The target is a Holliday junction resolvase from bacteria, one of the enzymes that cut four-way DNA junctions; the chain used here may be a single domain of it.

Target sequence: MANPQKSKGDNYERELATYLNEQVFGEEQCQRAPLSGGGKSGIVIAGGADLVGTPDVFIEAKRVERLNVRDAMRQAERNIDRSSTSDVPVVITRRNREATGDSLVVMRMKDWKKLYKQFLLFNGKIKDEPHVVSR

The binder is an 87-residue helical minibinder.

Starting design: QELSPSNVALLQRFFRAVARAQGVSEEIIDKYVKLFTGSPEKLKKVFKALAKHIPDPLDQKDFEGNMKWFVRELLNGRGAELAALLQ

Here is the predicted structure of the unmutated complex.
Amino acid sequence: MANPQKSKGDNYERELATYLNEQVFGEEQCQRAPLSGGGKSGIVIAGGADLVGTPDVFIEAKRVERLNVRDAMRQAERNIDRSSTSDVPVVITRRNREATGDSLVVMRMKDWKKLYKQFLLFNGKIKDEPHVVSR
Amino acid sequence: QELSPSNVALLQRFFRAVARAQGVSEEIIDKYVKLFTGSPEKLKKVFKALAKHIPDPLDQKDFEGNMKWFVRELLNGRGAELAALLQ
């Protein structure tokens, strides 16, 4: 074992990618981001996201026993600002010995509301037209 | 669907950056980069062959996935966004 701390983080990213490919995409679409270690190139692909192939979301993956949620969100947002992308920042986290599907997903309310709206539109619970204020 | 010549050039830049980060020699990188075409099927074979120069099997799989991801992004018309990331 060359670096247990790095191996833990890399493995969680692979685990999440596998989970999303199987449960969301139905094919091998996402994986760990290239050049995530900073490398000799100095190039930062995906703006520092932990996964690539996840359309419209910028994923920060944290396998830790205690997470500072606000620090993690700010880090993701700083990385997005540097990359000039419109991706939604998403922090995904679990502790040791938790199932991948029991991971927590942290989003800003301003972003989560967009997902919720689309979900409701898909299920026919609301309509995509200007709201008329009912009295 | 095939990559345009400009998209192949962009893929070559990305390929060099990722392969260098994995410690692959410039001689080996130059050898494989010359095999690039616009064909995704032929590109997959090139990526697989170069990946064998990466010792760790998990790193080999990550490399192949990243190369296929980049090709897919190019085919979906996101070349300009990817070019900005490679600046």
């Amino acid at each position: 074992m060359a670096n247990p701390q790095k191996s833990k983080g890399d493995n969680y990213e692979r685990e999440l990618a596998t989970y999303l490919n199987e449960q969301v995409f139905g094919e091998e679409q996402c994986q760990r981001a290239p050049l995530s270690g900073g490398g000799k190139s100095g190039i930062v692909i995906a703006g520092g996201a932990d996964l690539v192939g996840t359309p419209d979301v910028f994923i920060e993956a944290k396998r830790v026993e205690r997470l500072n949620v606000r620090d993690a969100m700010r880090q993701a947002e700083r990385n997005i600002d540097r990359s000039s992308t419109s991706d939604v920042p998403v922090v995904i986290t679990r502790r040791n010995r938790e199932a991948t599907g029991d991971s927590l997903v942290v989003m800003r309310m301003k972003d989560w509301k967009k997902l919720y709206k689309q979900f409701l539109l898909f299920n026919g619970k609301i309509k995509d037209e200007p709201h008329v204020v009912s009295r | 669907q095939e990559l345009s010549p400009s998209n192949v050039a962009l893929l070559q830049r990305f390929f060099r950056a990722v392969a260098r980060a994995q410690g692959v020699s410039e001689e080996i990188i130059d050898k494989y980069v010359k095999l690039f075409t616009g064909s995704p099927e032929k590109l997959k074979k090139v990526f697989k062959a170069l990946a064998k120069h990466i010792p760790d099997p998990l790193d080999q799989k990550d490399f192949e996935g990243n190369m296929k991801w980049f090709v897919r992004e190019l085919l979906n018309g996101r070349g300009a966004e990817l070019a900005a990331l490679l600046q």

It sits mainly against target loops. From helix 1, F14 touches the target's P34 and I45, and V18 touches L35. Helix 4 supplies most of the polar contacts: D59 forms a salt bridge with the target's R14, D62 bridges R14 and R32, and R72 hydrogen-bonds to the backbone of Q29. Also on helix 4, L58 rests on R14, N66 on P34, and W69 on I45 and V52, while the backbone of G65 hydrogen-bonds to Q31. On helix 5, L85 meets I45 and L86 meets I43. Everything said here about structure and binding is computed from models; none of it has been tested by experiment.

## Step 1: L85->E

L85, on helix 5, lies against the target's I45, one greasy side chain on another. The change puts a negatively charged, hydrogen-bonding side chain there. It is predicted to strengthen binding by a large margin, and E85 joins the incumbent. In the model E85 still touches I45 and also hydrogen-bonds to the backbone of A46. That added polar contact, made without giving up I45, is the likely reason.

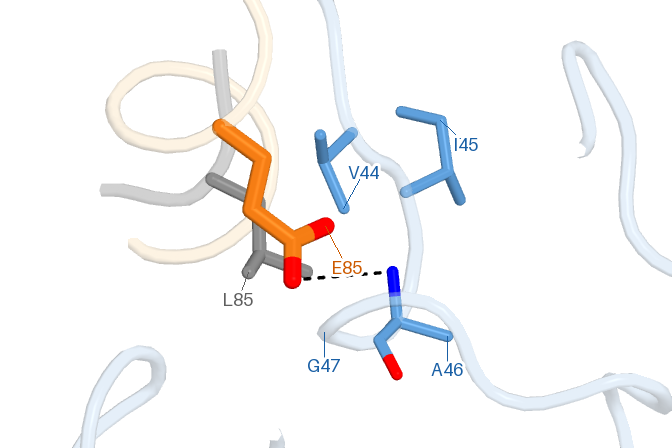
Close-up of L85->E, with the old side chain gray, the new one orange, and the target's V44, I45, A46 and G47 blue. Only one of the repeated predictions is pictured each time, with dashes for its possible hydrogen bonds; the discussion ignores those that don't recur across predictions.

## Step 2: A21->E

A21, on helix 1, is a small side chain with only a glancing contact to the target's L35. Glutamate is longer and charged. The change is predicted to be harmless, with no clear gain, so the incumbent keeps A21. E21 does rest on L35, and A17 now touches it too, but L35 offers a charged group no partner, which may be why the extra contact counts for little.

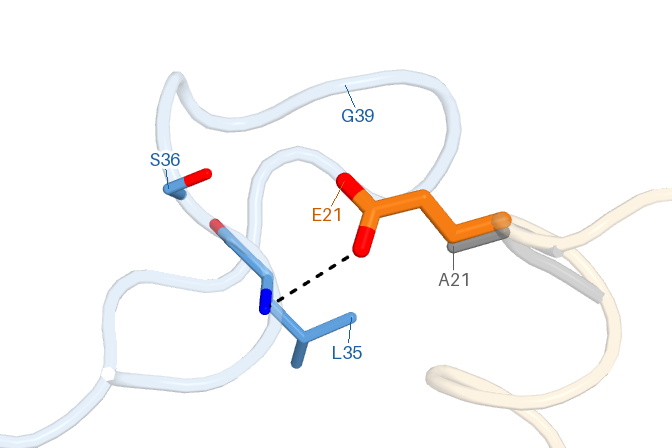
Close-up of A21->E with the target's L35, S36 and G39.

## Step 3: G65->H and E85->L

Two changes come together. G65, on helix 4, has slight contact with the target's Q31, and histidine adds a bulky ring there. E85->L restores the original leucine, removing the side chain that touches I45 and hydrogen-bonds to the backbone of A46. The pair is predicted to weaken binding severely, and the incumbent stands. The model no longer gives a placement that can be trusted, so new contacts can't be read. Loss of the E85 hydrogen bond probably contributes, but the two effects can't be separated.

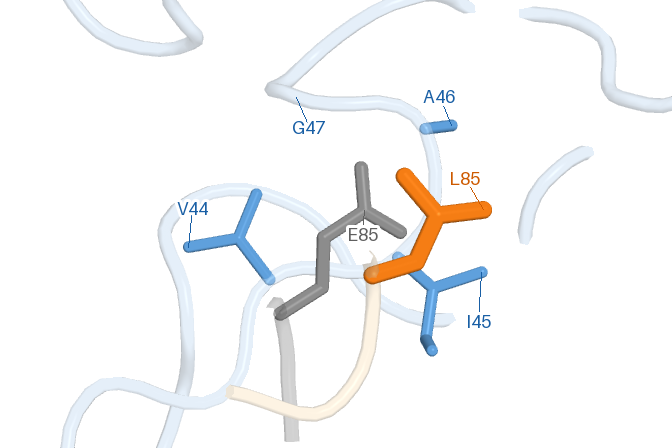
Close-up of E85->L with the target's V44, I45, A46 and G47.

## Step 4: G65->Q and N66->H

Both changes are on helix 4. G65 again starts with slight contact to Q31, and N66 lies against the target's P34. The double variant underperforms the incumbent in silico, by a plain margin, and is dropped. Yet its contacts look richer: Q65 makes a backbone hydrogen bond to Q31, H66 hydrogen-bonds to the backbone of R32 and touches A33 and P34, and W69 reaches P34. The contacts don't explain the result.

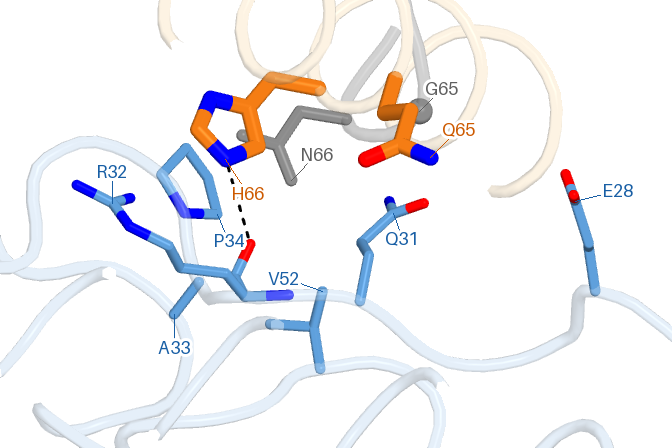
Close-up of N66->H and G65->Q with the target's E28, Q31, R32, A33, P34 and V52.

## Step 5: A21->Y

Position 21 on helix 1 returns, with A21 still just grazing L35. Tyrosine brings a large aromatic ring with a polar end. The modelled interaction is essentially unchanged in strength, so A21 stays. Y21 covers L35 and hydrogen-bonds to the backbone of S36. As with glutamate, more contact here brings no predicted gain, perhaps because this spot is at the margin of the interface.

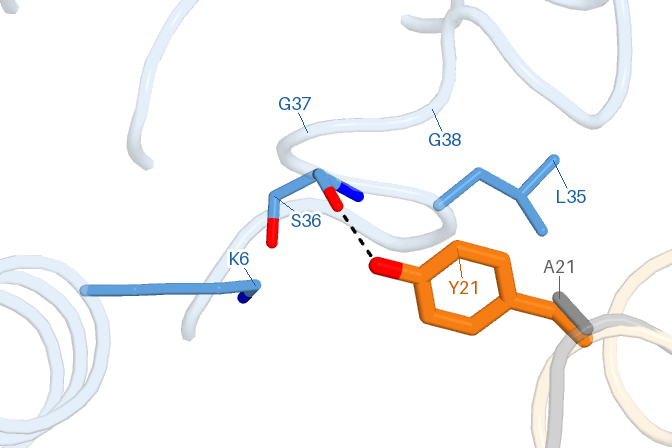
Close-up of A21->Y with the target's K6, L35, S36, G37 and G38.

## Step 6: L58->I, G65->F, E85->R and L86->I

Four changes land on helices 4 and 5. L58 rests on the target's R14, G65 has slight contact with Q31, E85 touches I45 and hydrogen-bonds to the backbone of A46, and L86 lies on I43. Together they are predicted to be very harmful, and the incumbent is unchanged. No reliable placement emerges, so there are no contacts to interpret. Reversing the charge at 85 is one plausible cause among four.

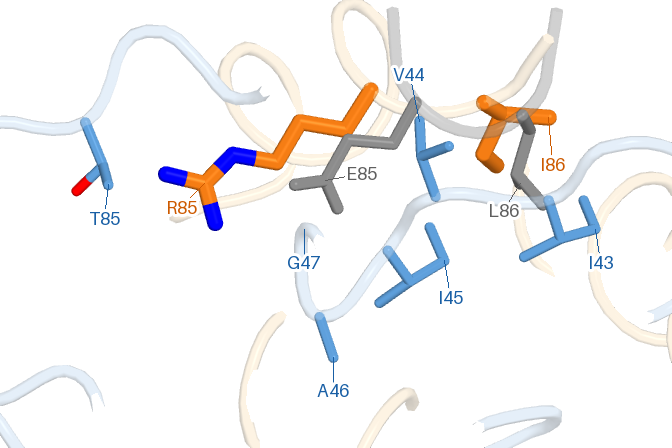
Close-up of E85->R and L86->I with the target's I43, V44, I45, A46, G47 and T85.

## Step 7: A21->V and N66->Q

A21 on helix 1 grazes L35, and N66 on helix 4 lies against P34. Valine adds a little greasy bulk; glutamine keeps asparagine's amide on a longer side chain. The pair is predicted to improve binding plainly, and V21 and Q66 enter the incumbent. V21 now touches the target's L35, K40 and S41. Q66 keeps P34 and hydrogen-bonds to the backbone of R32, W69 gains P34, and E85 adds a hydrogen bond to the backbone of G47. Glutamine's extra reach probably helps, though the pair doesn't show how the credit divides.

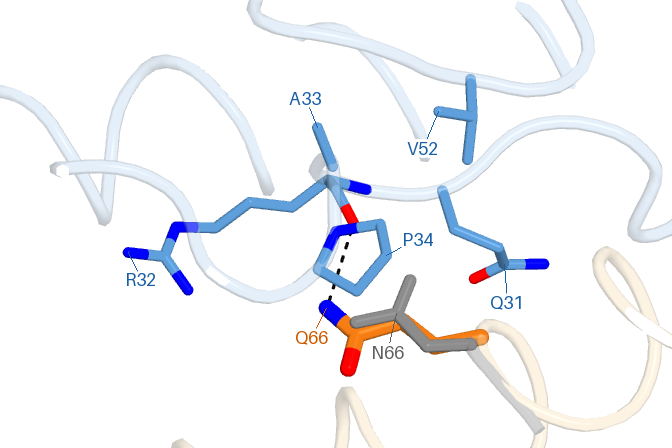
Close-up of N66->Q with the target's Q31, R32, A33, P34 and V52.

## Step 8: V18->L, V21->E, V33->A and K68->R

V18 on helix 1 touches L35, and V21 touches L35, K40 and S41. V33 on helix 2 and K68 on helix 4 have no steady contact with the target. This set outperforms the incumbent in silico by a plain margin, and all four changes are carried forward. L18 reaches P34 as well as L35, E21 keeps only L35, and A33 remains out of contact. R68 forms a salt bridge with the target's E28, as does R72, while E85 loses its bond to G47. The new charge pairing at E28 is a likely contributor, but no single change can be credited.

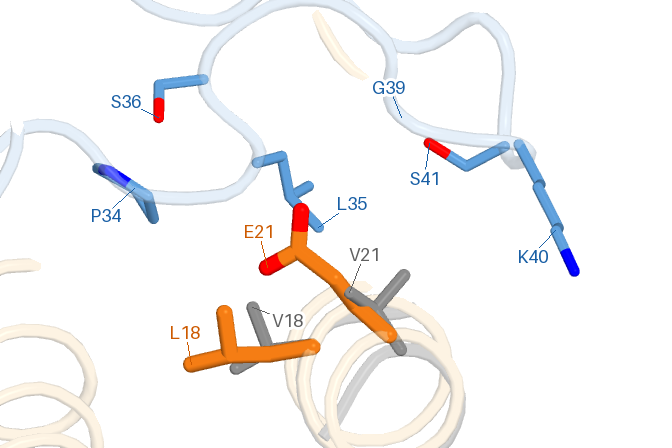
Close-up of V21->E and V18->L with the target's P34, L35, S36, G39, K40 and S41.

## Step 9: R13->K and A17->L

Both changes are on helix 1. R13 has no steady target contact, and its replacement keeps the positive charge. A17 is a small residue resting on L35, and leucine is bulkier. The double variant is predicted to impair binding heavily, so the incumbent holds. Its placement is too uncertain to read contacts from. Crowding at 17 is a reasonable suspicion, but this pair can't confirm it.

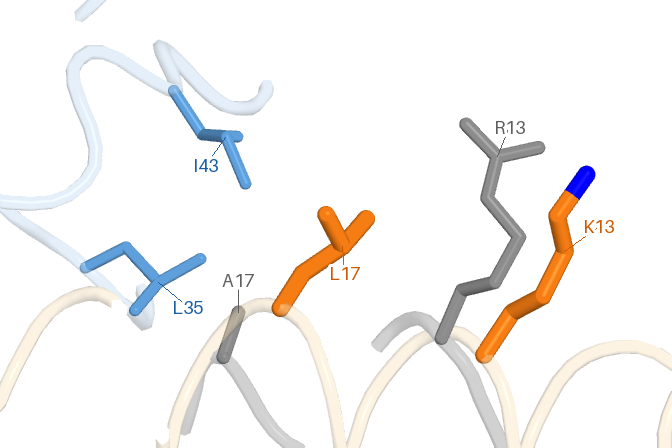
Close-up of A17->L and R13->K, the variant laid onto the earlier design's pose, with the target's L35 and I43.

## Step 10: L58->P and E81->K

L58 on helix 4 rests on R14, while E81 on helix 5 has no steady target contact. One change introduces proline, which generally disfavors helices; the other swaps a negative charge for a positive one. Binding is predicted to be far weaker, and neither change is kept. The model offers no dependable arrangement, and the blame can't be divided between the two.

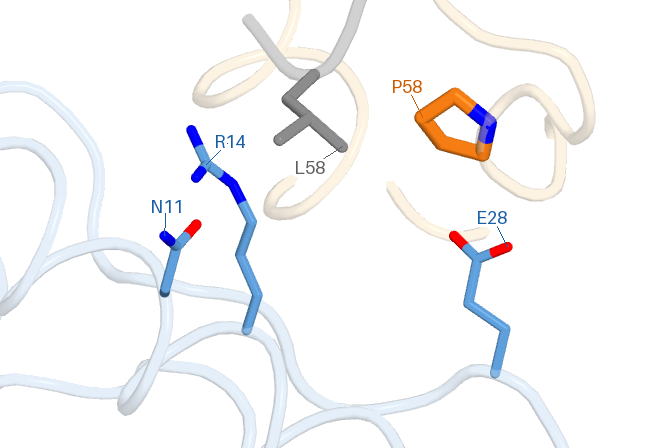
Close-up of L58->P, the variant laid onto the earlier design's pose, with the target's N11, R14 and E28.

## Step 11: L18->F

L18, on helix 1, touches the target's P34 and L35. Phenylalanine is also greasy, but larger and aromatic. The modelled interaction gets plainly weaker, and L18 stays. F18 touches the same two residues, but A17 loses L35 and R72 loses its salt bridge with E28, while E85 regains the backbone of G47. The larger ring may fit less well beside its neighbors.

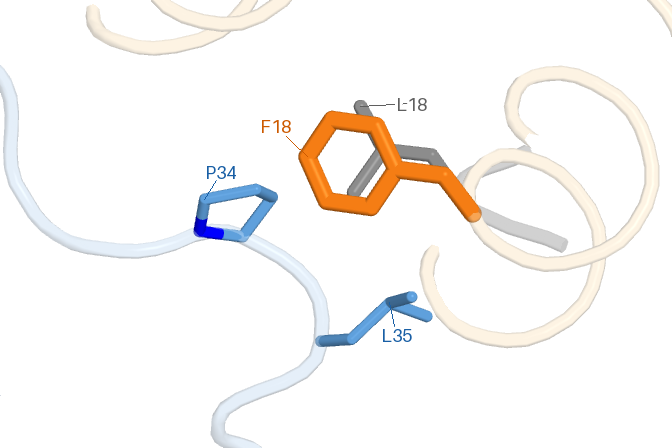
Close-up of L18->F with the target's P34 and L35.

## Step 12: A17->L

Here the helix 1 change at A17, which rests on L35, is tried by itself. On its own it is predicted to be severely harmful, and the incumbent keeps alanine. The model again fails to settle on a believable placement, leaving no new contacts to describe. Leucine's added bulk is the simplest explanation in this background.

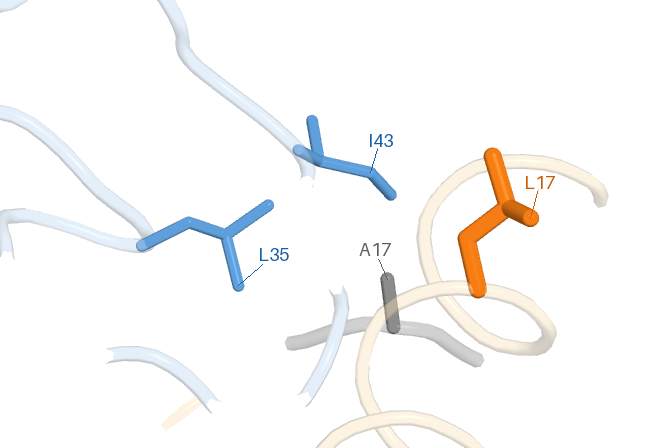
Close-up of A17->L, the variant laid onto the earlier design's pose, with the target's L35 and I43.

## Step 13: A17->F and L58->Y

A17 on helix 1 touches L35, and L58 on helix 4 touches R14. Both positions receive large aromatic side chains. The pair falls far below the incumbent in predicted binding and is set aside. With no trustworthy placement, its contacts can't be judged. Excess bulk at 17 could again be involved, but L58->Y may share the blame.

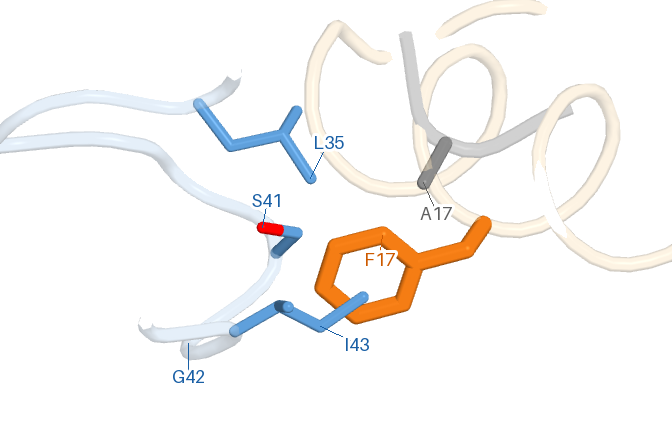
Close-up of A17->F, the variant laid onto the earlier design's pose, with the target's L35, S41, G42 and I43.

## Step 14: A17->L and L58->P

Two changes seen before now appear together: A17, which touches L35, becomes leucine, and L58, which touches R14, becomes proline. The combination is predicted to be harmless, about level with the incumbent, which remains in place. L17 touches L35 and I43, and P58 still rests on R14. Q66 gains a hydrogen bond to the backbone of A33, and L86 shifts from I43 to I45; F14 loses L35, and R72 loses E28. Leucine at 17 therefore depends on its surroundings, and the contacts don't show why this pairing rescues it.

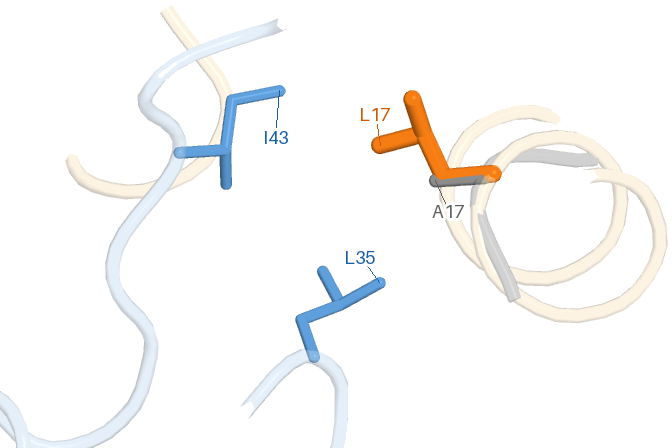
Close-up of A17->L with the target's L35 and I43.

## Step 15: F14->I

F14, on helix 1, touches P34 and L35. Isoleucine is still greasy but smaller, and it lacks the aromatic ring. Binding is predicted to weaken greatly, and F14 is retained. I14 has no steady contact with the target, and W69 loses P34; F70 picks up P34 and I45, evidently without compensating. The missing aromatic surface is the likely cause.

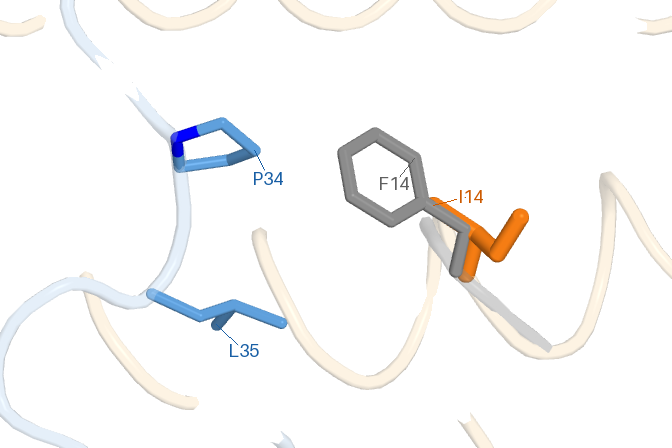
Close-up of F14->I with the target's P34 and L35.

## Step 16: F14->M, E21->N, L58->Q and L86->V

On helix 1, F14 touches P34 and L35, and E21 touches L35. L58 on helix 4 meets R14, and L86 on helix 5 meets I43. The foursome underperforms in silico, plainly, and the incumbent stays. M14 touches only I45, while N21, Q58 and V86 keep their old partners. A17 loses L35, Q66 gains the backbone of A33, and F70 gains P34 and I45. Loss of the ring at 14 may matter most, but the set doesn't isolate it.

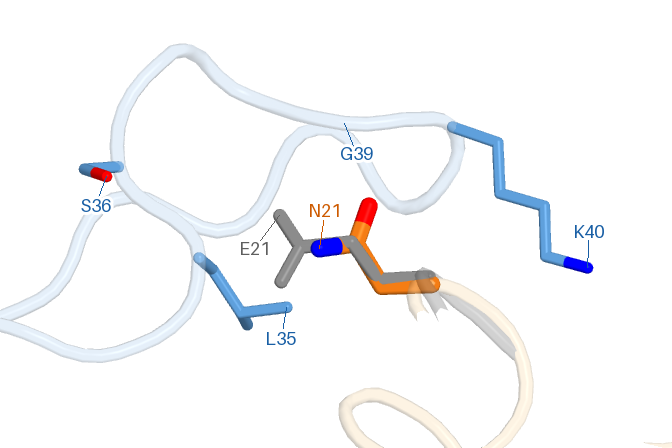
Close-up of E21->N with the target's L35, S36, G39 and K40.

## Step 17: L58->V

L58 on helix 4 rests on the target's R14, and valine is a slightly smaller greasy side chain. The change is predicted to make no real difference, so the incumbent keeps leucine. V58 still touches R14, which fits the flat result.

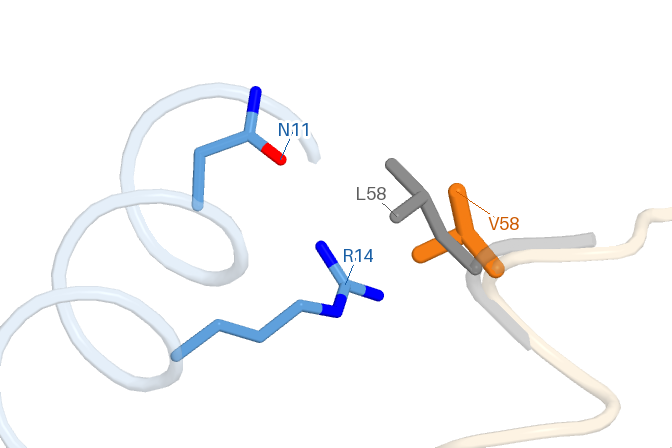
Close-up of L58->V with the target's N11 and R14.

## Step 18: Q66->H

Q66 on helix 4 hydrogen-bonds to the backbone of R32 and touches P34. Histidine swaps its flexible amide for a ring. Alone, this is predicted to weaken binding greatly, and Q66 stays. H66 keeps both contacts and adds Q31 and A33, with a backbone hydrogen bond to Q31 from both H66 and G65. Against that, L18 loses P34 and R72 loses its salt bridge with E28. Those losses may contribute, but the local contacts alone would not suggest so large a drop.

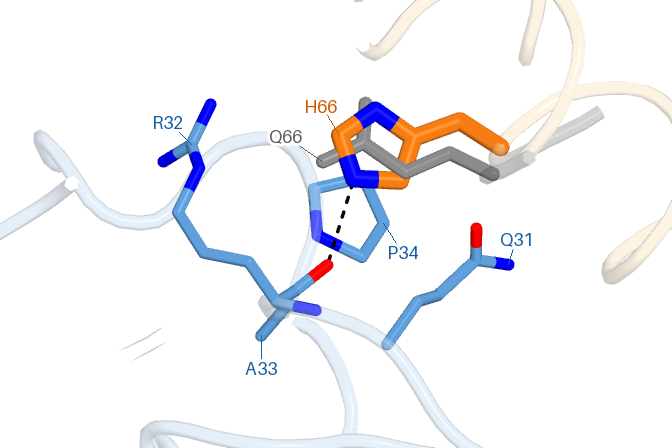
Close-up of Q66->H with the target's Q31, R32, A33 and P34.

## What this target wants from a binder

The best design overall is the one from step 8, which differs from the start by V18->L, A21->E, V33->A, N66->Q, K68->R and L85->E. Its binding is predicted to be far stronger than the starting design's.

Final design: QELSPSNVALLQRFFRALAREQGVSEEIIDKYAKLFTGSPEKLKKVFKALAKHIPDPLDQKDFEGQMRWFVRELLNGRGAELAAELQ

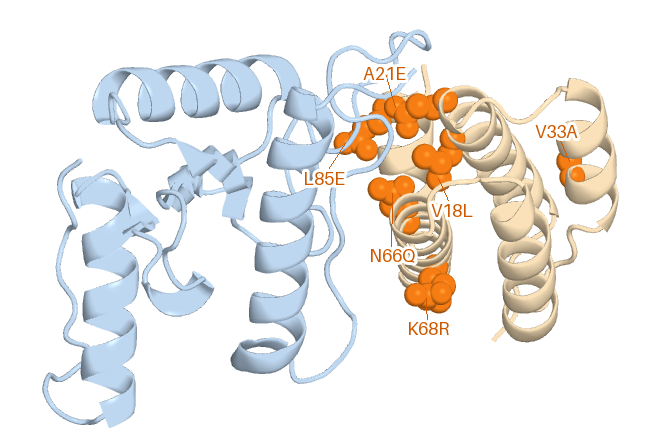
The whole final complex, with the target pale blue, the binder pale orange, and the side chains that differ from the start shown as orange spheres.

The predictions favor a greasy helix 1 against the target's P34 and L35. Position 14 wants phenylalanine: isoleucine alone is much worse, and methionine appears only in a weaker group. Position 18 suits leucine better than phenylalanine. Position 17 is best left as alanine, since leucine is tolerated only alongside L58->P. Position 21 is forgiving, with glutamate and tyrosine both neutral when tried alone in place of alanine.

On helix 4, the acids D59 and D62 face the target's basic R14 and R32, and R68 and R72 face its acidic E28. These opposite charges make sense to keep, though only 68 was varied, and only within a group. W69, never varied, covers P34, I45 and V52. Position 66 favors glutamine, which reaches the backbone of R32; histidine is best avoided. Position 58 accepts leucine or valine against R14. Every replacement of G65 came in a losing group, so glycine is the cautious choice.

On helix 5, position 85 gives the clearest lesson: glutamate, touching I45 and hydrogen-bonding to the backbone of A46, is predicted to be far better than leucine. Leucine at 86 covers I43, and its replacements appeared only in losing groups, so the case for keeping it is weaker. More broadly, added contacts did not reliably bring stronger predicted binding, so a new side chain should be judged by what it disturbs as well as by what it touches.